Q: How does this 67-residue minibinder sit on its target, an NADPH-dependent FMN reductase-like domain-containing protein from Deferribacterales?

Target: MKVFIINGSPRKEGSSSFVANSLLEKYPEANLINLNDLTFKGCQSCFSCRKNNTFCVVNDDLKDILPELVDADLLIVISPNYYGFISGQLKLFLDRWYCLKDANRVSKFKNGAKMFFVMTQGAQNRDHASLATNWLKKIAEGFNLKYYAYVIPGCGSENVDMAKMKIDDLKMHLNMFV

Starting binder: MKISKKSQKLIRKLVRKGKSKKALKFTKENGDADFVEYVKSSGLDDDSKIEFLKKYFETLGVDIEKN

Co-folded model of the target and the binder:
Amino acid sequence: MKVFIINGSPRKEGSSSFVANSLLEKYPEANLINLNDLTFKGCQSCFSCRKNNTFCVVNDDLKDILPELVDADLLIVISPNYYGFISGQLKLFLDRWYCLKDANRVSKFKNGAKMFFVMTQGAQNRDHASLATNWLKKIAEGFNLKYYAYVIPGCGSENVDMAKMKIDDLKMHLNMFV
Amino acid sequence: MKISKKSQKLIRKLVRKGKSKKALKFTKENGDADFVEYVKSSGLDDDSKIEFLKKYFETLGVDIEKN
């Protein structure tokens, strides 16, 4: 099974990064991508990928990553809740997914590929994440990806205790999803 | 969570008939409200919720395919 773990958190020791590292232990051959370690731009709106039926031509750290994503069976996407939404880094990354559909808007992902989204947040009310989870569901469906969102509420900024408390439950939901 | 024989028959019927809302209500009322809230907010469609619940109850020892 080909697994990508896409970590949208800028904090190496925060709750989102704790989740990413815990799932790498579960999937030790997964491709872990910490977006904050990369240098990349958002989509430049050049349309080269659609005109020429290629992957994105922008020459940054995503150039070699983007073509490999379409071979995934499972995409684990992790983000903190920043202002009720995903991190800016993750948004820029997802804008580059424009090259992952062809000129007829057909997804390049494998049939039956899945996205498991994890949002970590300080707020206790899980509905605080609903804008992000509902939006990403639409993105995933547009790529013909099956989708599941898991929200970890109540994450402190100074420790990972809530993520530790929830990680086994999260893994149970992930196991039932895949 | 321990599930009586009577309750096992009911959940089998609800899952087999694709009654995702009723099956989630049953699951919430019989012990695991937190699990139900995660499934409801997950973004799964109704058919996928049914498949998810089948796996969940199988982990609890309920044979969903039993008559």

A: Every structure and binding outcome here is computed rather than measured. The binder uses helices 3 and 4 and the loop between them. Its Phe35, Leu44, Phe52 and Tyr56 cover a largely hydrophobic target patch of Tyr148, Met172, His173, Met176 and Phe177, while its Asp34 pairs with the target's Arg126 and Lys166. Throughout, residues numbered above 100 are the target's, and the rest are the binder's.

Q: What comes of changing phenylalanine 35 to glutamine, leucine 44 to phenylalanine and tyrosine 56 to valine?

A: Phe35 rests against Met172, His173 and Met176, Leu44 against Tyr148 and Phe177, and Tyr56 against Met176. The calculation strongly disfavors this round. The binder has no reliable placement, plausibly because the patch around Met176 loses aromatic cover.

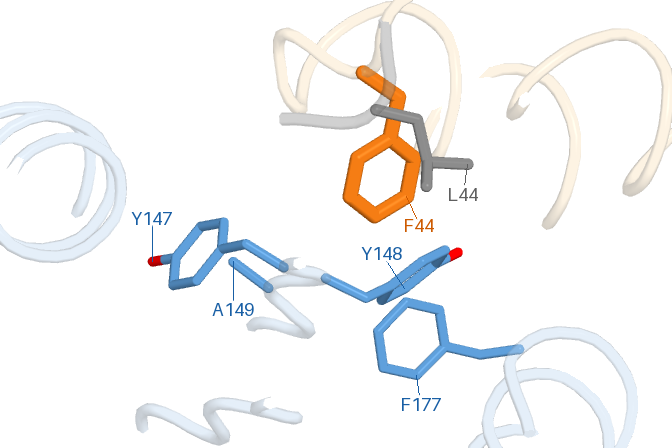
Leucine 44 to phenylalanine, overlaid on the earlier pose, with the old side chain gray, the new one orange, and target residues including Tyr148 and Phe177 blue. The close-ups each come from a single predicted structure, whose polar contacts are dashed; the text goes by what most predictions agree on, which may be fewer bonds.

Q: And arginine 16 to lysine, threonine 27 to isoleucine and alanine 33 to proline?

A: None steadily touches the target, yet the variant is expected to be a much weaker binder. Its position becomes uncertain. Contacts don't explain this, though proline may distort helix 3.

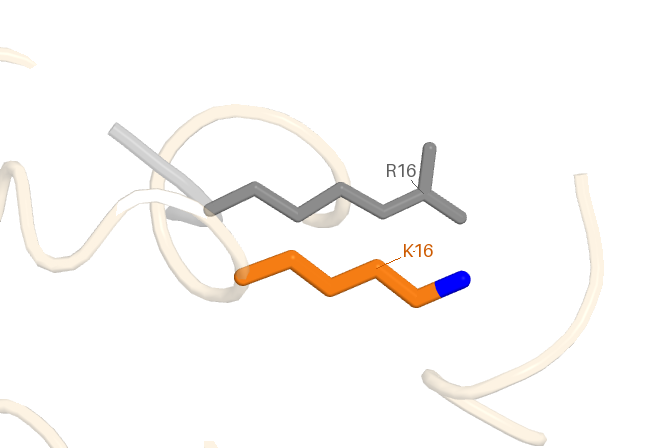
Arginine 16 to lysine, with no target residue nearby.

Q: What about tyrosine 38 to tryptophan, valine 39 to phenylalanine, leucine 44 to valine and lysine 55 to isoleucine?

A: In helix 3, Tyr38 meets Arg126, Tyr150, Lys166 and His173 and hydrogen-bonds to Val151's backbone, while Val39 grazes Tyr148. Leu44 covers Tyr148 and Phe177, and Lys55 lies against Met176, hydrogen-bonding to its backbone. The set is predicted to be highly deleterious. No dependable arrangement emerges, perhaps because the larger rings crowd the interface.

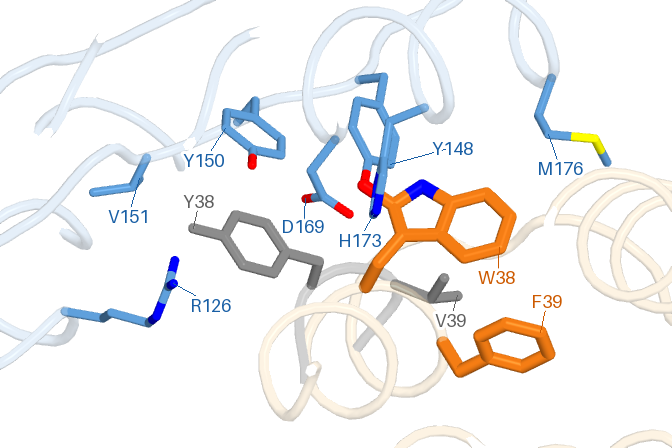
Tyrosine 38 to tryptophan and valine 39 to phenylalanine, near Arg126, Tyr148 and His173.

Q: Suppose we change aspartate 34 to serine, glutamate 37 to aspartate, tyrosine 38 to glutamate and glycine 43 to leucine?

A: Asp34 and Tyr38 engage Arg126 and Lys166, Glu37 brushes Arg126, and Gly43's backbone hydrogen-bonds to Lys137. The modelled interface deteriorates sharply, leaving no clear binding mode. Losing Asp34's charge or the loop's flexible glycine could contribute.

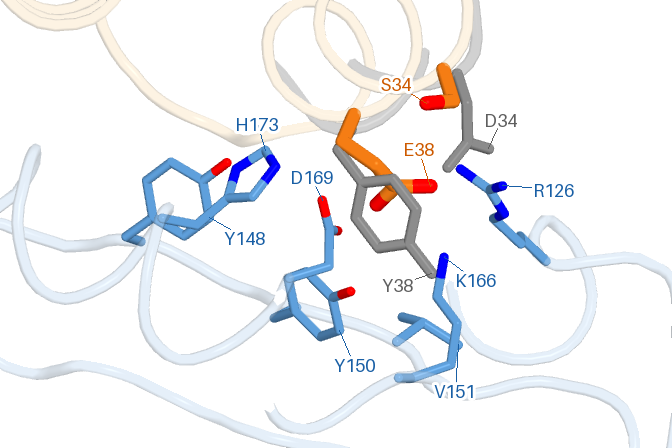
Tyrosine 38 to glutamate and aspartate 34 to serine, overlaid on the earlier pose beside Arg126 and Lys166.

Q: How do alanine 33 to lysine, lysine 55 to leucine and threonine 59 to serine fare?

A: Ala33 has no regular partner; in helix 4, Lys55 holds Met176 and Thr59 skims it. Much weaker binding is predicted, with no settled placement. Leucine cannot donate lysine's side-chain hydrogen bond, which may matter.

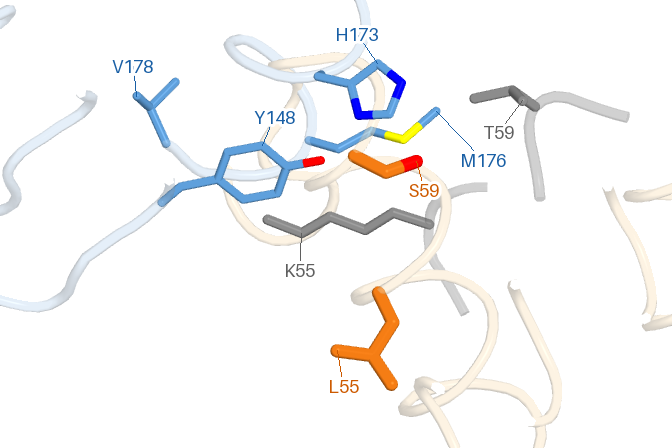
Lysine 55 to leucine and threonine 59 to serine, overlaid on the earlier pose near Met176.

Q: What of serine 42 to leucine, glycine 43 to tyrosine and lysine 55 to isoleucine?

A: In the loop, Ser42 leans on Tyr148 and hydrogen-bonds backbone to backbone with Ala149. Gly43 bonds to Lys137, and Lys55 to Met176. This round is heavily disfavored by the calculation. The pose is unresolved; bulky side chains may push the loop off the target's strand.

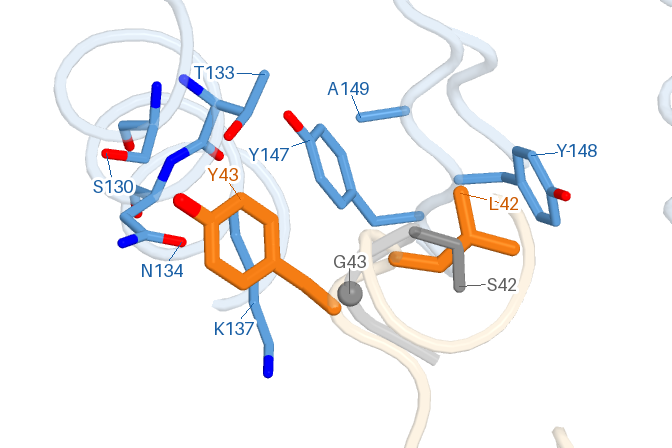
Serine 42 to leucine and glycine 43 to tyrosine, overlaid on the earlier pose by Lys137, Tyr148 and Ala149.

Q: And alanine 23 to leucine, tyrosine 38 to aspartate and serine 41 to tyrosine?

A: Ala23 makes no lasting contact, Tyr38 sits among Arg126, Tyr150, Lys166 and His173, and Ser41 just reaches Ala149. The variant is expected to be a stronger binder and becomes the running best. Asp38 gives up the Val151 bond but forms salt bridges with Arg126 and Lys166 and a hydrogen bond to Tyr150. Tyr41 lies against Arg126 and Asp127, hydrogen-bonding to the latter, and Glu37 settles against Arg126. Leu23 stays off the target. A carboxylate probably suits this basic spot, though no substitution can take sole credit.

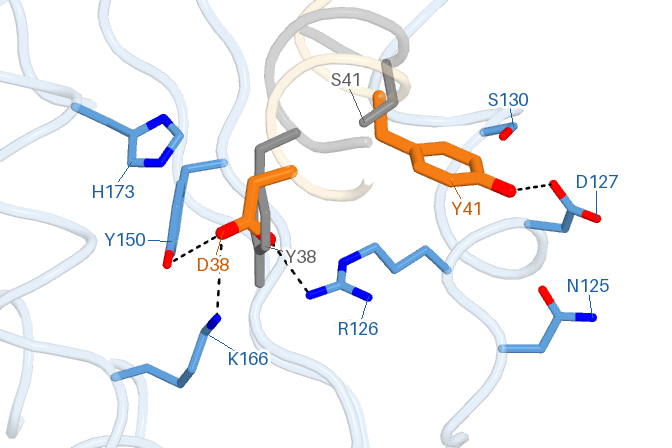
Tyrosine 38 to aspartate and serine 41 to tyrosine, with Arg126, Asp127, Tyr150 and Lys166.

Q: From that design, what about aspartate 38 to phenylalanine, valine 39 to leucine and serine 42 to aspartate?

A: Asp38 bridges Arg126 and Lys166, Val39 grazes Tyr148 and His173, and Ser42 adjoins Tyr148 and Ala149. The modelled interface deteriorates badly and loses its definition. Likely causes include removing the salt bridges and pressing a charge against the strand.

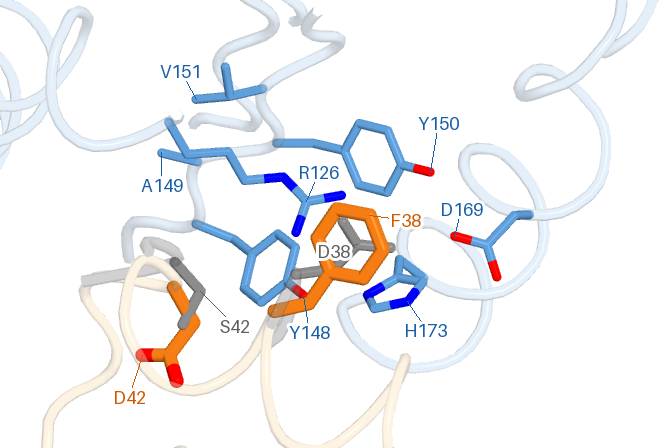
Aspartate 38 to phenylalanine and serine 42 to aspartate, near Arg126, Tyr148 and Ala149.

Q: What if aspartate 38 to phenylalanine comes with serine 42 to tryptophan and tyrosine 56 to isoleucine?

A: Asp38 holds the basic pair, Ser42 the strand, and Tyr56 Met176. This too is predicted to be severely deleterious. No trustworthy pose results, and crowding at position 42 may compound the lost charge.

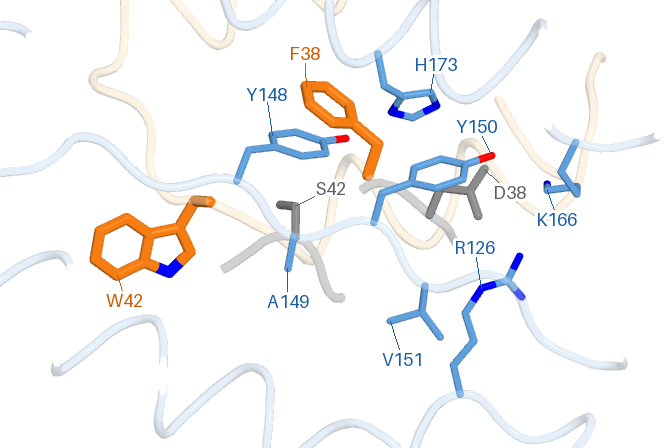
Aspartate 38 to phenylalanine and serine 42 to tryptophan, overlaid on the earlier pose near Arg126, Tyr148 and Lys166.

Q: How about aspartate 34 to leucine, glutamate 37 to leucine, tyrosine 41 to phenylalanine and serine 42 to alanine?

A: Asp34 pairs with Arg126 and Lys166, Glu37 touches Arg126, Tyr41 bonds to Asp127, and Ser42 to Ala149. A weaker binder is expected. Leu34 disengages, Leu37 only brushes Arg126, and Phe41 meets Arg126, Thr133 and Val151 without the Asp127 bond. Asp38 loses Tyr150 and Lys166 and nears the like-charged Asp169. Ala42 keeps the strand contacts. The polar losses seem to outweigh gains elsewhere, including a salt bridge from Asp45 to Lys146.

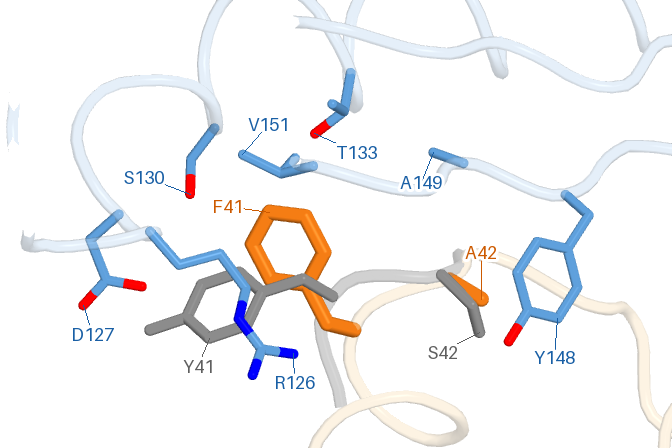
Tyrosine 41 to phenylalanine and serine 42 to alanine, with Arg126, Asp127 and Tyr148.

Q: And glutamate 37 to tyrosine, aspartate 38 to tryptophan and serine 42 to tyrosine?

A: Both acids contact Arg126, Asp38 also reaches Lys166, and Ser42 borders Tyr148. The calculation disfavors this by a wide margin and cannot place the binder reliably. The rings remove complementary charge and probably lack room.

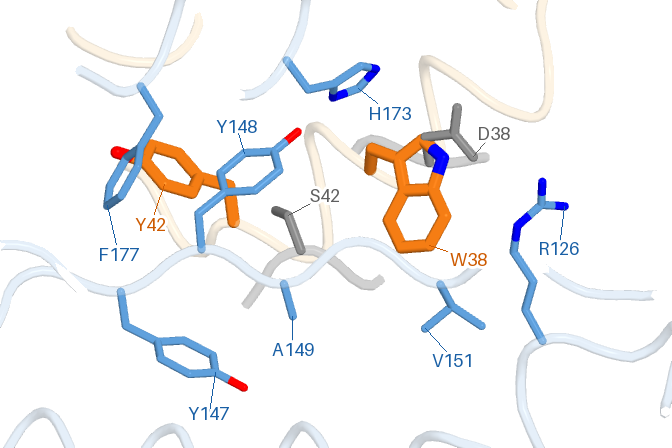
Aspartate 38 to tryptophan and serine 42 to tyrosine, beside Arg126, Tyr148 and His173.

Q: What follows from isoleucine 3 to valine, threonine 27 to isoleucine, isoleucine 50 to valine and glutamate 65 to aspartate?

A: These lie in loops and in helices 2 and 4, without steady target contacts. Together they are predicted to be beneficial, and all enter the running best. The new residues also stay off the target, so contacts don't explain the gain; an effect on the binder's own fold is possible.

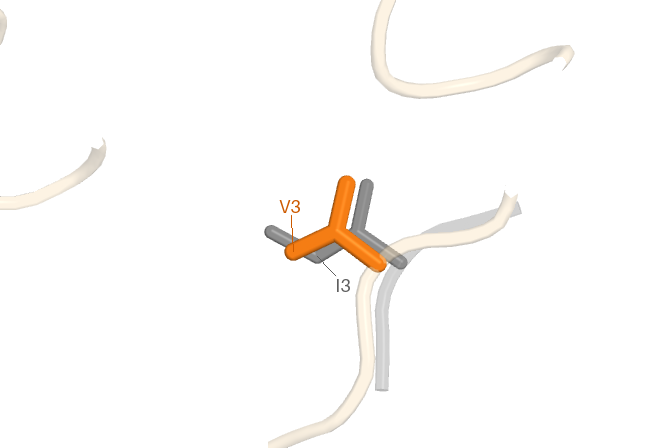
Isoleucine 3 to valine, with no target residue in range.

Q: What about serine 7 to aspartate, lysine 13 to arginine and serine 20 to proline?

A: These residues of helices 1 and 2 have no regular target partner. The round is predicted to be neutral, so the running best stands. Their replacements gain no partner either.

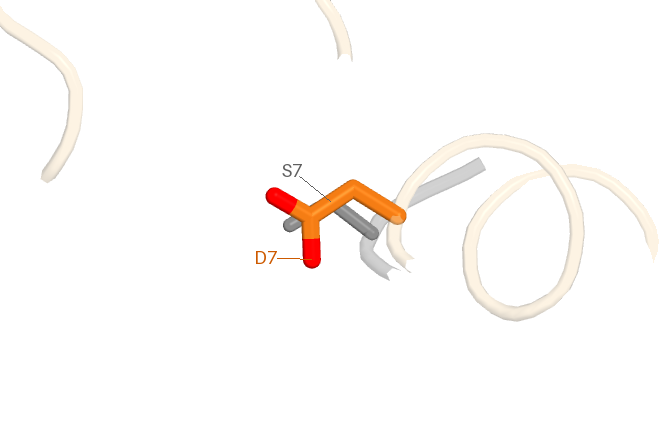
Serine 7 to aspartate, with no target residue close by.

Q: And phenylalanine 35 to asparagine, aspartate 38 to threonine, valine 39 to tyrosine and lysine 55 to methionine?

A: Phe35 covers Met172, His173 and Met176, Asp38 holds the basic pair, Val39 skims Tyr148 and His173, and Lys55 bonds to Met176. The modelled interface deteriorates greatly. Asn35 hydrogen-bonds to His173, which Thr38 and Tyr39 also touch, but it leaves both methionines. Thr38 forms no salt bridges, and Met55 touches Met176 without the hydrogen bond. The new contacts apparently cannot repay those losses.

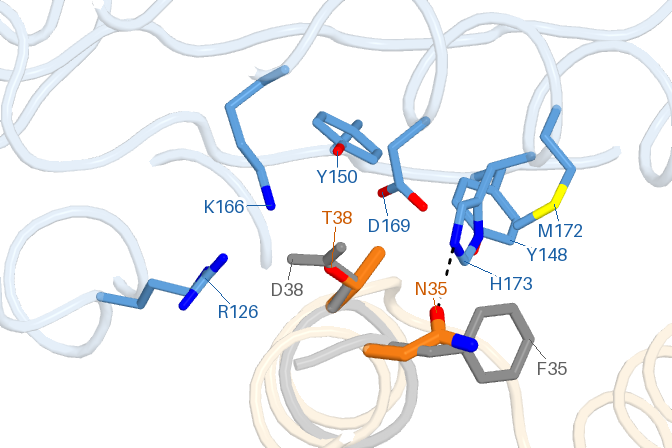
Aspartate 38 to threonine and phenylalanine 35 to asparagine, near Tyr150, Met172 and His173.

Q: How do glutamate 37 to aspartate, tyrosine 41 to glutamine and lysine 55 to tryptophan compare?

A: Glu37 and Tyr41 flank Arg126, Tyr41 bonds to Asp127, and Lys55 to Met176. The variant is expected to be a far weaker binder. Asp37 still touches Arg126, and Gln41 hydrogen-bonds to it but leaves Asp127. Trp55 meets Met176 without bonding to its backbone, while Asp38 loses Tyr150 and approaches Asp169. Lost hydrogen bonds and charge repulsion may share the blame.

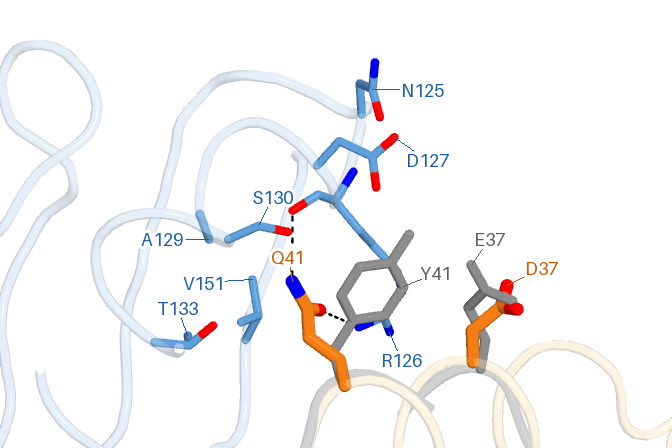
Tyrosine 41 to glutamine and glutamate 37 to aspartate, with Arg126, Asp127 and Val151.

Q: What of glutamate 37 to aspartate, aspartate 38 to glycine, phenylalanine 52 to tyrosine and tyrosine 56 to glutamine?

A: The acids engage Arg126, Phe52 nestles among Tyr148, His173, Met176 and Phe177, and Tyr56 covers Met176. The combination is predicted to be very deleterious, with no definite docking position. Glycine removes salt bridges and may loosen helix 3, while added polarity probably suits the hydrophobic patch poorly.

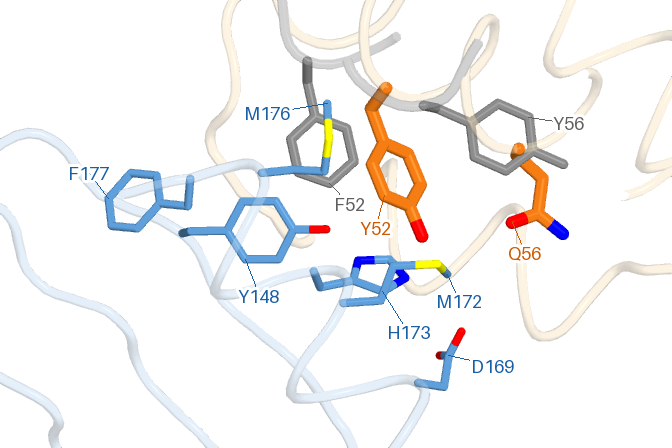
Phenylalanine 52 to tyrosine and tyrosine 56 to glutamine, near Tyr148, Met176 and Phe177.

Q: And valine 3 to isoleucine, isoleucine 11 to valine, arginine 16 to lysine and phenylalanine 35 to valine?

A: Only Phe35 steadily contacts the target, at Met172, His173 and Met176. The calculation disfavors this round. Val35 scarcely reaches Met172 and His173 and loses Met176, suggesting that the position needs size as well as hydrophobicity, although the other substitutions may contribute.

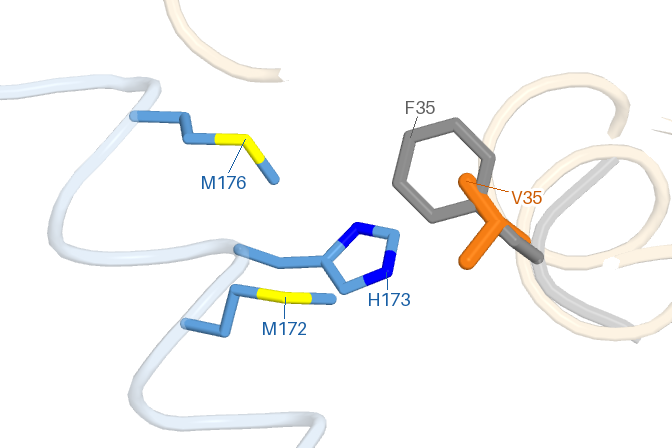
Phenylalanine 35 to valine, with Met172, His173 and Met176.

Q: What about serine 7 to aspartate, glutamine 8 to histidine and arginine 16 to lysine?

A: All sit in helix 1, off the interface. Predicted binding is about the same, and the running best stays. No steady contacts appear. Since Lys16 is tolerated here and Ile27 is already carried forward, Pro33 looks the likeliest cause of the second round's result.

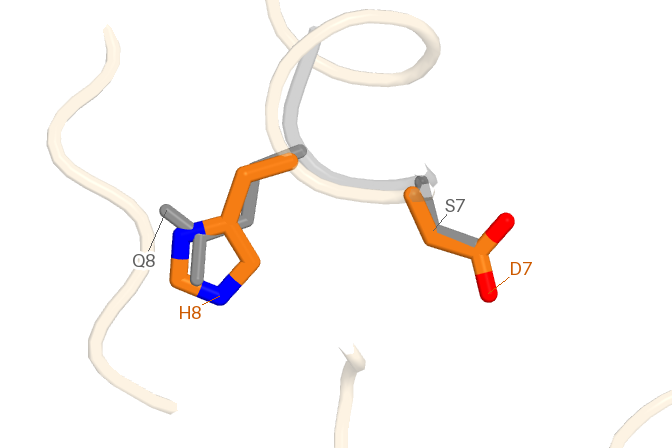
Serine 7 to aspartate and glutamine 8 to histidine, with no target residue nearby.

Q: Which design comes out best overall?

A: It combines alanine 23 to leucine, tyrosine 38 to aspartate and serine 41 to tyrosine with isoleucine 3 to valine, threonine 27 to isoleucine, isoleucine 50 to valine and glutamate 65 to aspartate. It is expected to be a much stronger binder than the start, and its interface is modelled with confidence.

Final binder: MKVSKKSQKLIRKLVRKGKSKKLLKFIKENGDADFVEDVKYSGLDDDSKVEFLKKYFETLGVDIDKN

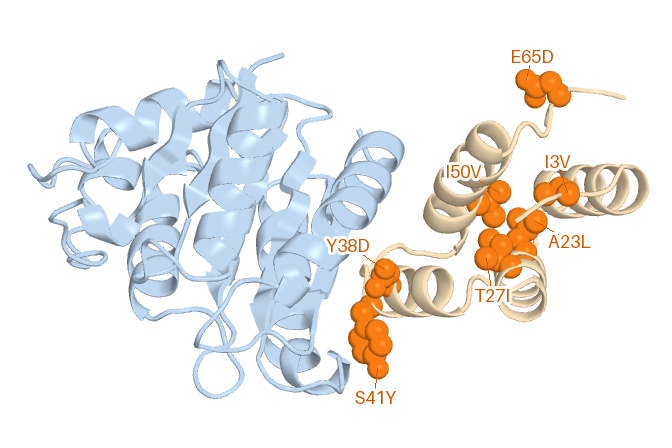
The whole final complex, with the target pale blue, the binder pale orange and side chains that differ from the start as orange spheres.

Q: So what does this target want from a binder?

A: The predictions favor aspartates at binder positions 34 and 38, facing the target's Arg126 and Lys166, and a tyrosine at 41 that can both cover Arg126 and hydrogen-bond to Asp127. They favor small residues at 42 and 43, where the backbone meets Ala149 and Lys137. Over the hydrophobic patch they favor keeping Phe35, Leu44, Phe52 and Tyr56, with Lys55 bonding to Met176's backbone.

They disfavor designs that add bulk at 42 or 43, strip the acids from helix 3, make the aromatic residues smaller or more polar, or put a hydrophobic residue at 55. Because the substitutions come in groups, each preference for a single position remains an inference.